The target is the phosphocarrier protein HPr from Vallitalea.

Target sequence: MLMKSFIIRAETGLHARPATLFINKSKEFSSEIKVIKNKKEADGKKFLQVLSLGVLKDDLIYLKINGNDEKEAMSALEKLIINNFAV

Starting antibody Fv, with heavy (HC) and light (LC) chains each numbered sequentially: VH: QVQLQQPGAELVQPGTSVRLSCKASGYNFNDLAVHWVKQRPGQGLEWIGEIFPLFDFKNYNEKFKTKATLTVDKSSSTAYMQLSSLTSEDSAVYYCTRIVHVVQMKDYWGQGTLVTVSA VL: DIQMTQSPASLSASVGETVTITCRASGNIQGYLAWYQQKQGKSPQLLVYNADNLADGVPSRFSGSESGTQYSLKINSLQPEDFGSYYCQHDYSYPYTFGSGTKLELK

In silico complex, binder last:
Amino acid sequence: MLMKSFIIRAETGLHARPATLFINKSKEFSSEIKVIKNKKEADGKKFLQVLSLGVLKDDLIYLKINGNDEKEAMSALEKLIINNFAV
Amino acid sequence: QVQLQQPGAELVQPGTSVRLSCKASGYNFNDLAVHWVKQRPGQGLEWIGEIFPLFDFKNYNEKFKTKATLTVDKSSSTAYMQLSSLTSEDSAVYYCTRIVHVVQMKDYWGQGTLVTVSA
Amino acid sequence: DIQMTQSPASLSASVGETVTITCRASGNIQGYLAWYQQKQGKSPQLLVYNADNLADGVPSRFSGSESGTQYSLKINSLQPEDFGSYYCQHDYSYPYTFGSGTKLELK
């Protein structure tokens, strides 16, 4: 199990295109992926749950990832976040 | 201004336990993990573990899993590390730190606590 | 566990010289490597994060690089304040292992 914290720098936060990119990337991995804001938790593979967190620009989130490919999943999602969801 | 305050030294006897403190100020203590690092004299750094205050979630280096116990007191913004069954191998400087590698945030380190285990 | 093999263990150099310190990871850490400086009697301080990003306030004479599993810290035109110990650390997976350190001494 891995946990890391991130600050979301995308202008729309984790909504619209950033949320879609995050969800699609998360679905590439078999690991369980949880997105956490404060104490509210969302399945990182479920679009509506991630939106319900209300993640805005400059918000702190945590990723909690558990599974056989957890290292690869964390690395891929971290790259998305650091690059502000650029393709 | 972010600060991590640690006592300067602890003199302890073998076979006892000691609890090291790390008082945080200048940021929201619940937001970021606190890490603990060991440095024996003239030797390198060893990562002991981390604790996420908001979740009371802990990860340990397996080498230290039975030696160290990490806790927090959110009301006082203080992280603690208890070292048990002290031996001369535990004589070292112990740092607490707020390491953030994912985003461009400045790291902050305590000044370290020198633990001396003497007979 | 991923081990960090750091070299050299010690290095003597003069002010104005350029030096390079290396760390090799025992597995792929995908650039999740930091460099720290520790001056005698002081806490470590972050120099470089994510292999090649300078931390705030770090002079541009410092630079980090990655080639496969090898990571390098280069210090151009050494200044008197650059002498001390240097450590790498990865944060790819638990445990977050440090390199053994490099002591940079004035020749």

Nothing here is tested by assay: all structures and effects on binding are model predictions.

## Mutant 1: HC L54V + LC Y94N

With HC L54V + LC Y94N, computed binding goes down relative to the starting design, the first reference. In CDR-H2, the shorter valine still lies against target K39 and Y62 but no longer reaches N38. In CDR-L3, asparagine gives up the tyrosine's packing on target L2, a plausible cost of placing a small polar group beside a hydrophobic one.

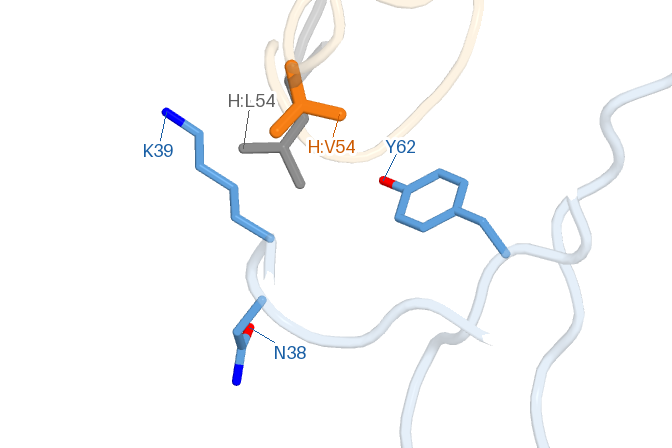
HC L54V with target N38, K39 and Y62, showing the old side chain in gray, the new in orange and the target in blue. Only one of the repeated predictions is pictured each time, with dashes for its possible hydrogen bonds; the text follows the consensus of the predictions, so the two can differ.

## Mutant 2: HC F55D + HC V103L

HC F55D + HC V103L is predicted to bind much more weakly, and the complex cannot be placed reliably. In the reference, HC F55 rests on target M3, I36 and Y62, while HC V103 in CDR-H3 meets target I7. A carboxylate on the former, hydrophobic patch is the likelier problem, although the mutations are not separated.

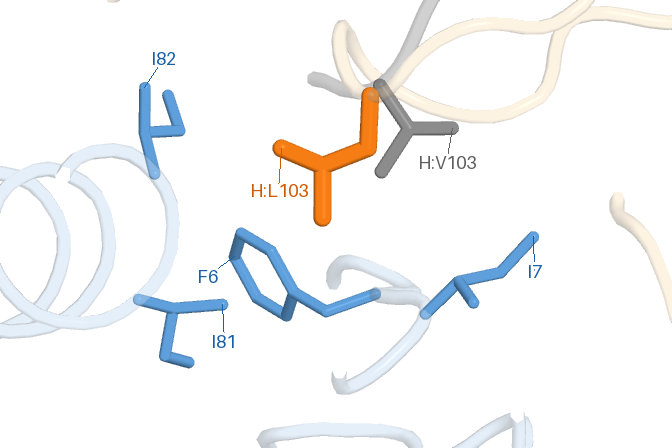
HC V103L with target F6, I7, I81 and I82.

## Mutant 3: HC L54E + LC Q30G

The modelled interaction gets weaker with HC L54E + LC Q30G. Glutamate forms a salt bridge with target K39 but abandons N38 and Y62. In CDR-L1, glycine loses the glutamine's hydrogen bond to target S75. An exposed ion pair may be too little compensation for these losses.

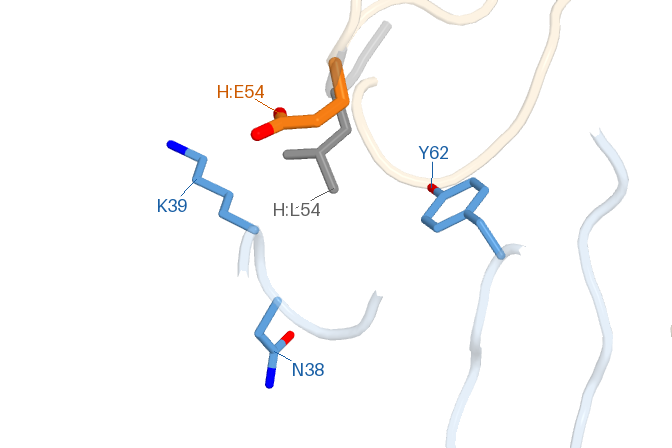
HC L54E with target N38, K39 and Y62.

## Mutant 4: HC L54M + HC M105A

HC L54M + HC M105A leaves predicted binding essentially unchanged. Methionine at HC 54 retains only target K39, and alanine in CDR-H3 lets go of target I7. These lost contacts appear dispensable, suggesting that the LC mutations contribute to the declines in mutants 1 and 3. The reference stays the same.

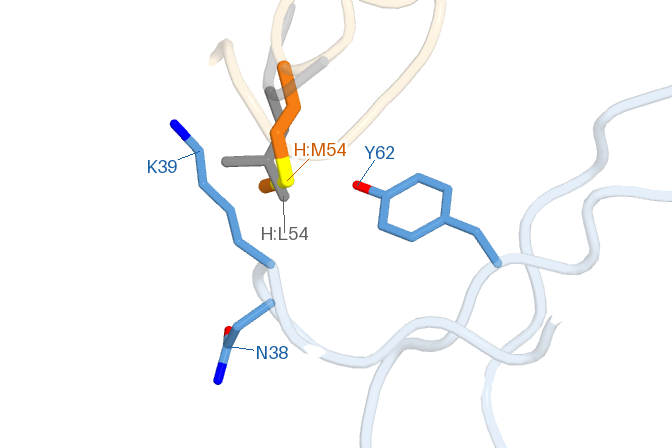
HC L54M with target N38, K39 and Y62.

## Mutant 5: HC N30L + HC F52L

By the score, HC N30L + HC F52L is about level with the reference and does not replace it. Leucine at HC 52, in CDR-H2, covers target M3 and Y62 as phenylalanine does, so an aliphatic group seems adequate for that contact. In CDR-H1, the backbone hydrogen bond from HC 30 to target Y62 disappears without evident net cost.

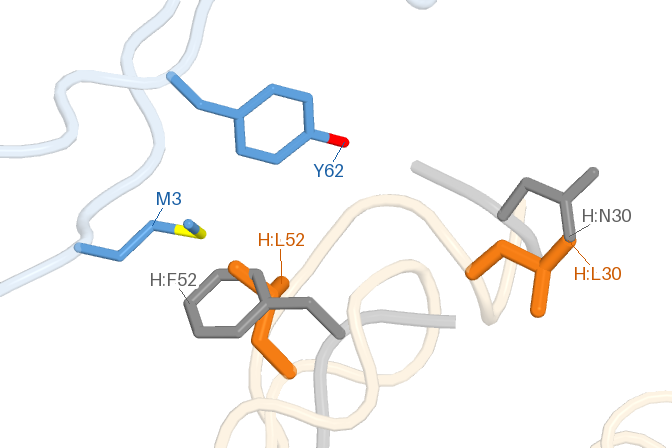
HC F52L and HC N30L with target M3 and Y62.

## Mutant 6: HC L32F + LC Y92D

Predicted binding is reduced by HC L32F + LC Y92D. The phenylalanine in CDR-H1 settles against target L60, which leucine only grazes. The aspartate in CDR-L3, however, hardly reaches target K71, against which the tyrosine lies. Losing that ring may outweigh the new packing, though CDR-H3 contacts also shift.

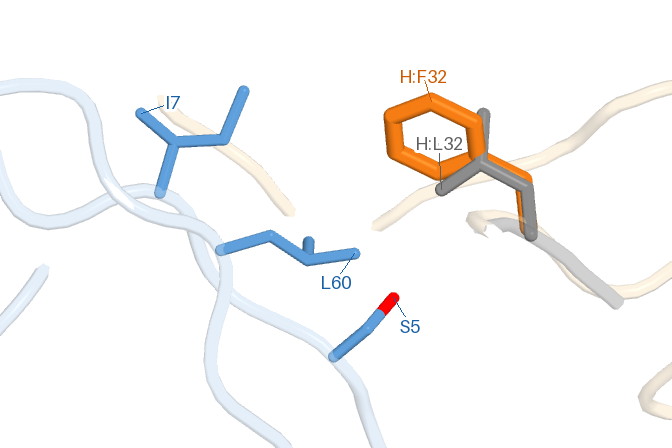
HC L32F with target S5, I7 and L60.

## Mutant 7: HC F52W + LC Q30D

For HC F52W + LC Q30D, computed binding goes up sharply. The larger indole keeps target M3 and Y62 and extends along the strand to K4 and S5. Aspartate preserves the hydrogen bond to target S75 and adds one involving the backbone with K79, on which LC Y32 now also packs. Broader strand coverage and a better seat on the helix could both contribute. The pair is carried forward as the new reference.

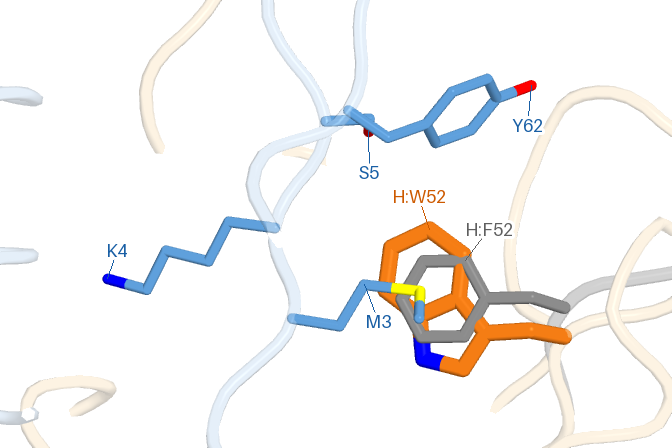
HC F52W with target M3, K4, S5 and Y62.

## Mutant 8: HC W52E + LC Y92W

HC W52E + LC Y92W is far inferior by the score, with no dependable binding geometry. Glutamate replaces the indole spanning target M3, K4, S5 and Y62, and burying its charge there would probably be costly. Whether tryptophan suits the site beside target K71 cannot be judged separately.

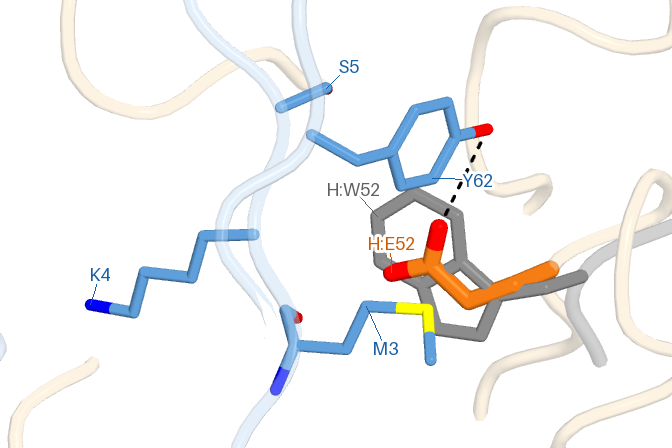
HC W52E with target M3, K4, S5 and Y62.

## Mutant 9: HC D31H + HC F55R

Combining HC D31H + HC F55R makes the modelled interaction much weaker and leaves the pose uncertain. In the reference, HC D31 contacts target L60 and hydrogen-bonds through the backbone with Y62. Histidine may disturb this, but the parallel with mutant 2 suggests that the target's M3, I36 and Y62 patch accepts neither charge at HC 55.

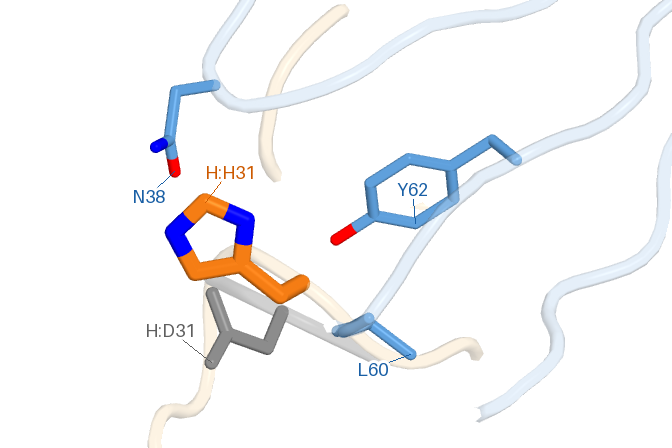
HC D31H, laid onto the reference pose, with target N38, L60 and Y62.

## Mutant 10: HC W52M + LC Y94L

Computed binding goes down steeply with HC W52M + LC Y94L. Methionine holds target M3 and Y62 but surrenders K4 and S5. Leucine at LC 94 makes no lasting contact, so hydrophobicity alone seems insufficient to engage target L2. LC D30 and LC Y32 also lose their hold on target K79, spreading the losses across both strand and helix.

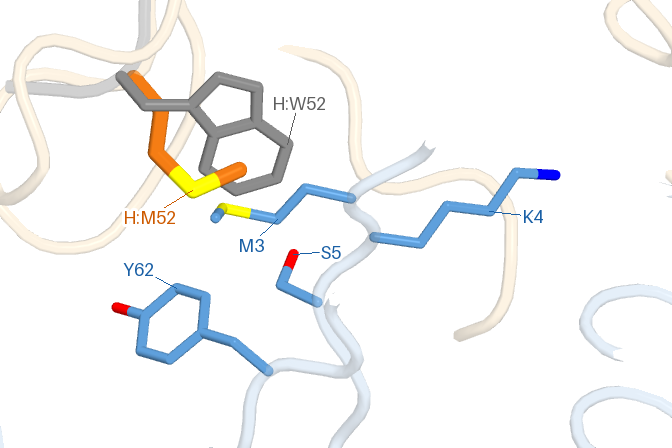
HC W52M with target M3, K4, S5 and Y62.

## Mutant 11: HC W52N + HC F57Y + LC Y32R

The mutant HC W52N + HC F57Y + LC Y32R is predicted to bind more weakly. Asparagine only brushes target M3 and Y62. Tyrosine at HC 57, in CDR-H2, trades packing on target M3 for a hydrogen bond to the M1 backbone. Arginine in CDR-L1 pairs with target E78, but approaches the like-charged K4 and loses the hydrogen bonds to S75. Removal of the indole is a likely contributor.

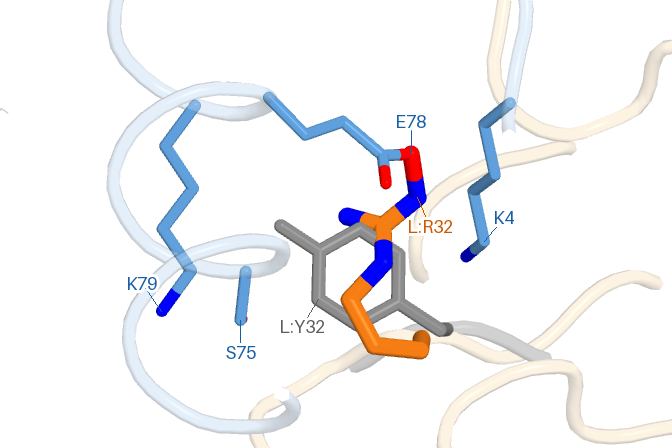
LC Y32R with target K4, S75, E78 and K79.

## Mutant 12: LC Y32S + LC N53R

LC Y32S + LC N53R improves predicted binding. Serine gives up the tyrosine's contacts with target E78 and K79 and only skims S75. In CDR-L2, where asparagine has no stable partner, arginine is long enough to lie on target I82 and hydrogen-bond to N83. LC N50 also reaches target I82, and LC D30 and LC Y92 pack on S75, perhaps because the smaller serine lets the helix approach. This mutant becomes the reference.

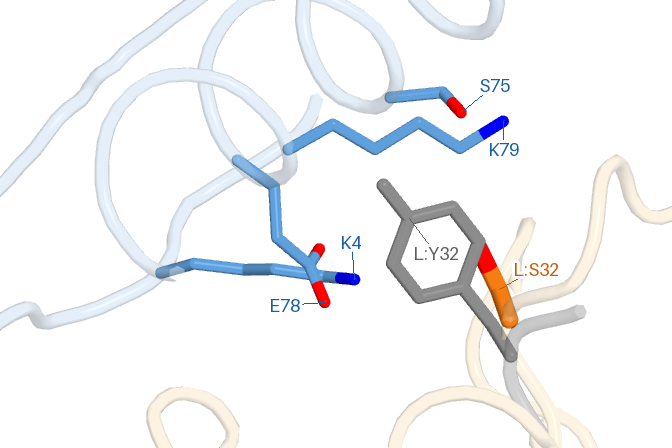
LC Y32S with target K4, S75, E78 and K79.

## Mutant 13: HC D31E + LC Y92D + LC S93T

HC D31E + LC Y92D + LC S93T is inferior by the score. Glutamate preserves the contacts with target L60 and Y62. Aspartate at LC 92 now forms a salt bridge with target K71 but leaves S75, while threonine loses K71 and scarcely meets L2. Together with mutant 6, this suggests that a ring serves LC 92 better than a complementary charge.

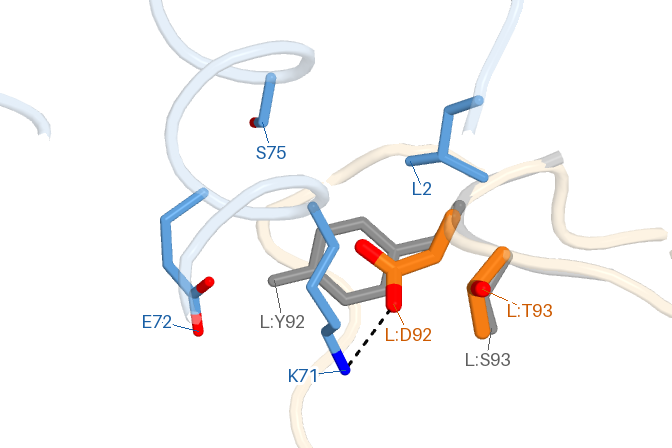
LC Y92D and LC S93T with target L2, K71, E72 and S75.

## Mutant 14: HC V102T + LC Y92F + LC S93G

With HC V102T + LC Y92F + LC S93G, the modelled interaction gets stronger. In CDR-H3, valine packs on target S5, whereas threonine, similar in shape but bearing a hydroxyl, packs on I7 and hydrogen-bonds to its backbone and to R9. The loop rearranges: HC V100 gains target S5, F6 and I7 as HC Q104 and HC M105 release I7. Phenylalanine at LC 92 adds target E72 to K71 and S75, possibly helped by the flexible neighbouring glycine, which itself makes little contact. All three mutations enter the reference, their individual shares unresolved.

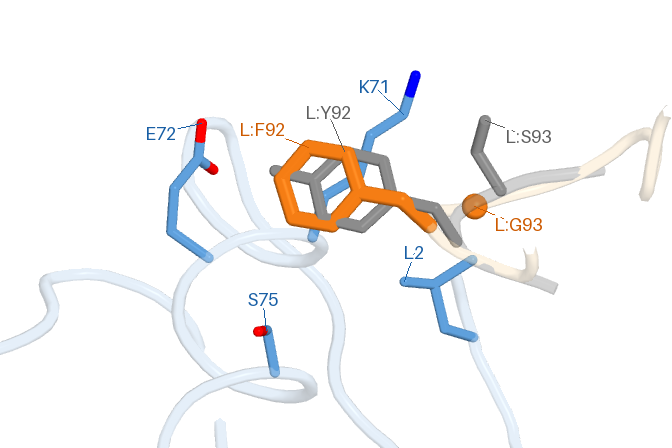
LC Y92F and LC S93G with target L2, K71, E72 and S75.

## Mutant 15: HC L32I + LC Y94W

Predicted binding is about unchanged by HC L32I + LC Y94W, and the reference is retained. Isoleucine loses target L60. Tryptophan sits only loosely near target M1 and L2, without the tyrosine's hydrogen bond to the M3 backbone. The contacts do not explain why these losses cost so little.

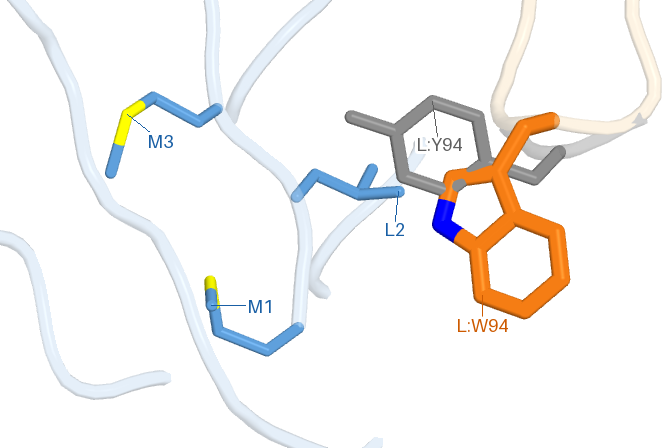
LC Y94W with target M1, L2 and M3.

## Mutant 16: HC F57L + HC V103Y + LC D30Y

Computed binding holds roughly steady with HC F57L + HC V103Y + LC D30Y, so the reference stands. Leucine maintains packing on target M1 and M3. Tyrosine at HC 103 loses target R9, I82 and N84. At LC 30, tyrosine keeps the backbone hydrogen bond with target K79 but drops the aspartate's salt bridge to it and the S75 contacts. New packing of HC T102 on target F6, E78 and I82 may compensate, although HC V100 leaves the strand.

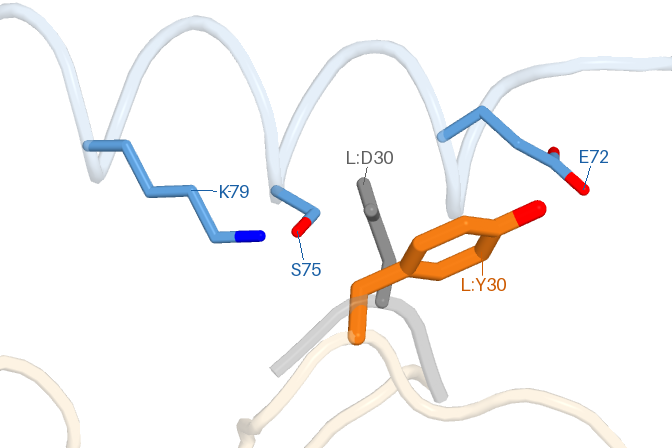
LC D30Y with target E72, S75 and K79.

## The final design and the target's preferences

The best design is mutant 14, which carries HC F52W + HC V102T + LC Q30D + LC Y32S + LC N53R + LC Y92F + LC S93G. It is predicted to bind much more tightly than the starting design, with a confidently modelled interface.

Final sequence: VH: QVQLQQPGAELVQPGTSVRLSCKASGYNFNDLAVHWVKQRPGQGLEWIGEIWPLFDFKNYNEKFKTKATLTVDKSSSTAYMQLSSLTSEDSAVYYCTRIVHTVQMKDYWGQGTLVTVSA VL: DIQMTQSPASLSASVGETVTITCRASGNIDGSLAWYQQKQGKSPQLLVYNADRLADGVPSRFSGSESGTQYSLKINSLQPEDFGSYYCQHDFGYPYTFGSGTKLELK

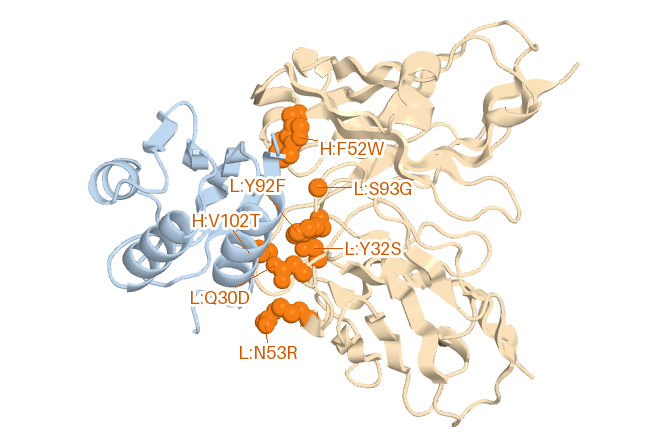
The final complex, with the target in pale blue, the binder in pale orange and side chains differing from the start as orange spheres.

On the target's strands, the predictions favor broad hydrophobic coverage around M3, I36 and Y62, with tryptophan at HC 52 and phenylalanine at HC 55. HC 57 appears to accept either phenylalanine or leucine. CDR-H3 follows the strand, with HC H101 pairing backbone to backbone with target S5 and I7, and a small hydroxyl side chain at HC 102 suiting I7 and R9. An aromatic residue at LC 94 fares better than asparagine or leucine.

Along the target's helix, the favored arrangement is phenylalanine at LC 92 against K71, E72 and S75, with glycine beside it, and a small LC 32 combined with arginine at LC 53 reaching I82 and N83. Aspartate at LC 30 complements target S75 and K79, though it appears replaceable. Since these mutations occur in combinations, each preference remains an inference.

The predictions argue against charge at HC 52 or HC 55, against shrinking the HC 52 tryptophan, and against trading packing for a salt bridge: mutants that gain one at HC 54, LC 32 or LC 92 all have weaker computed binding.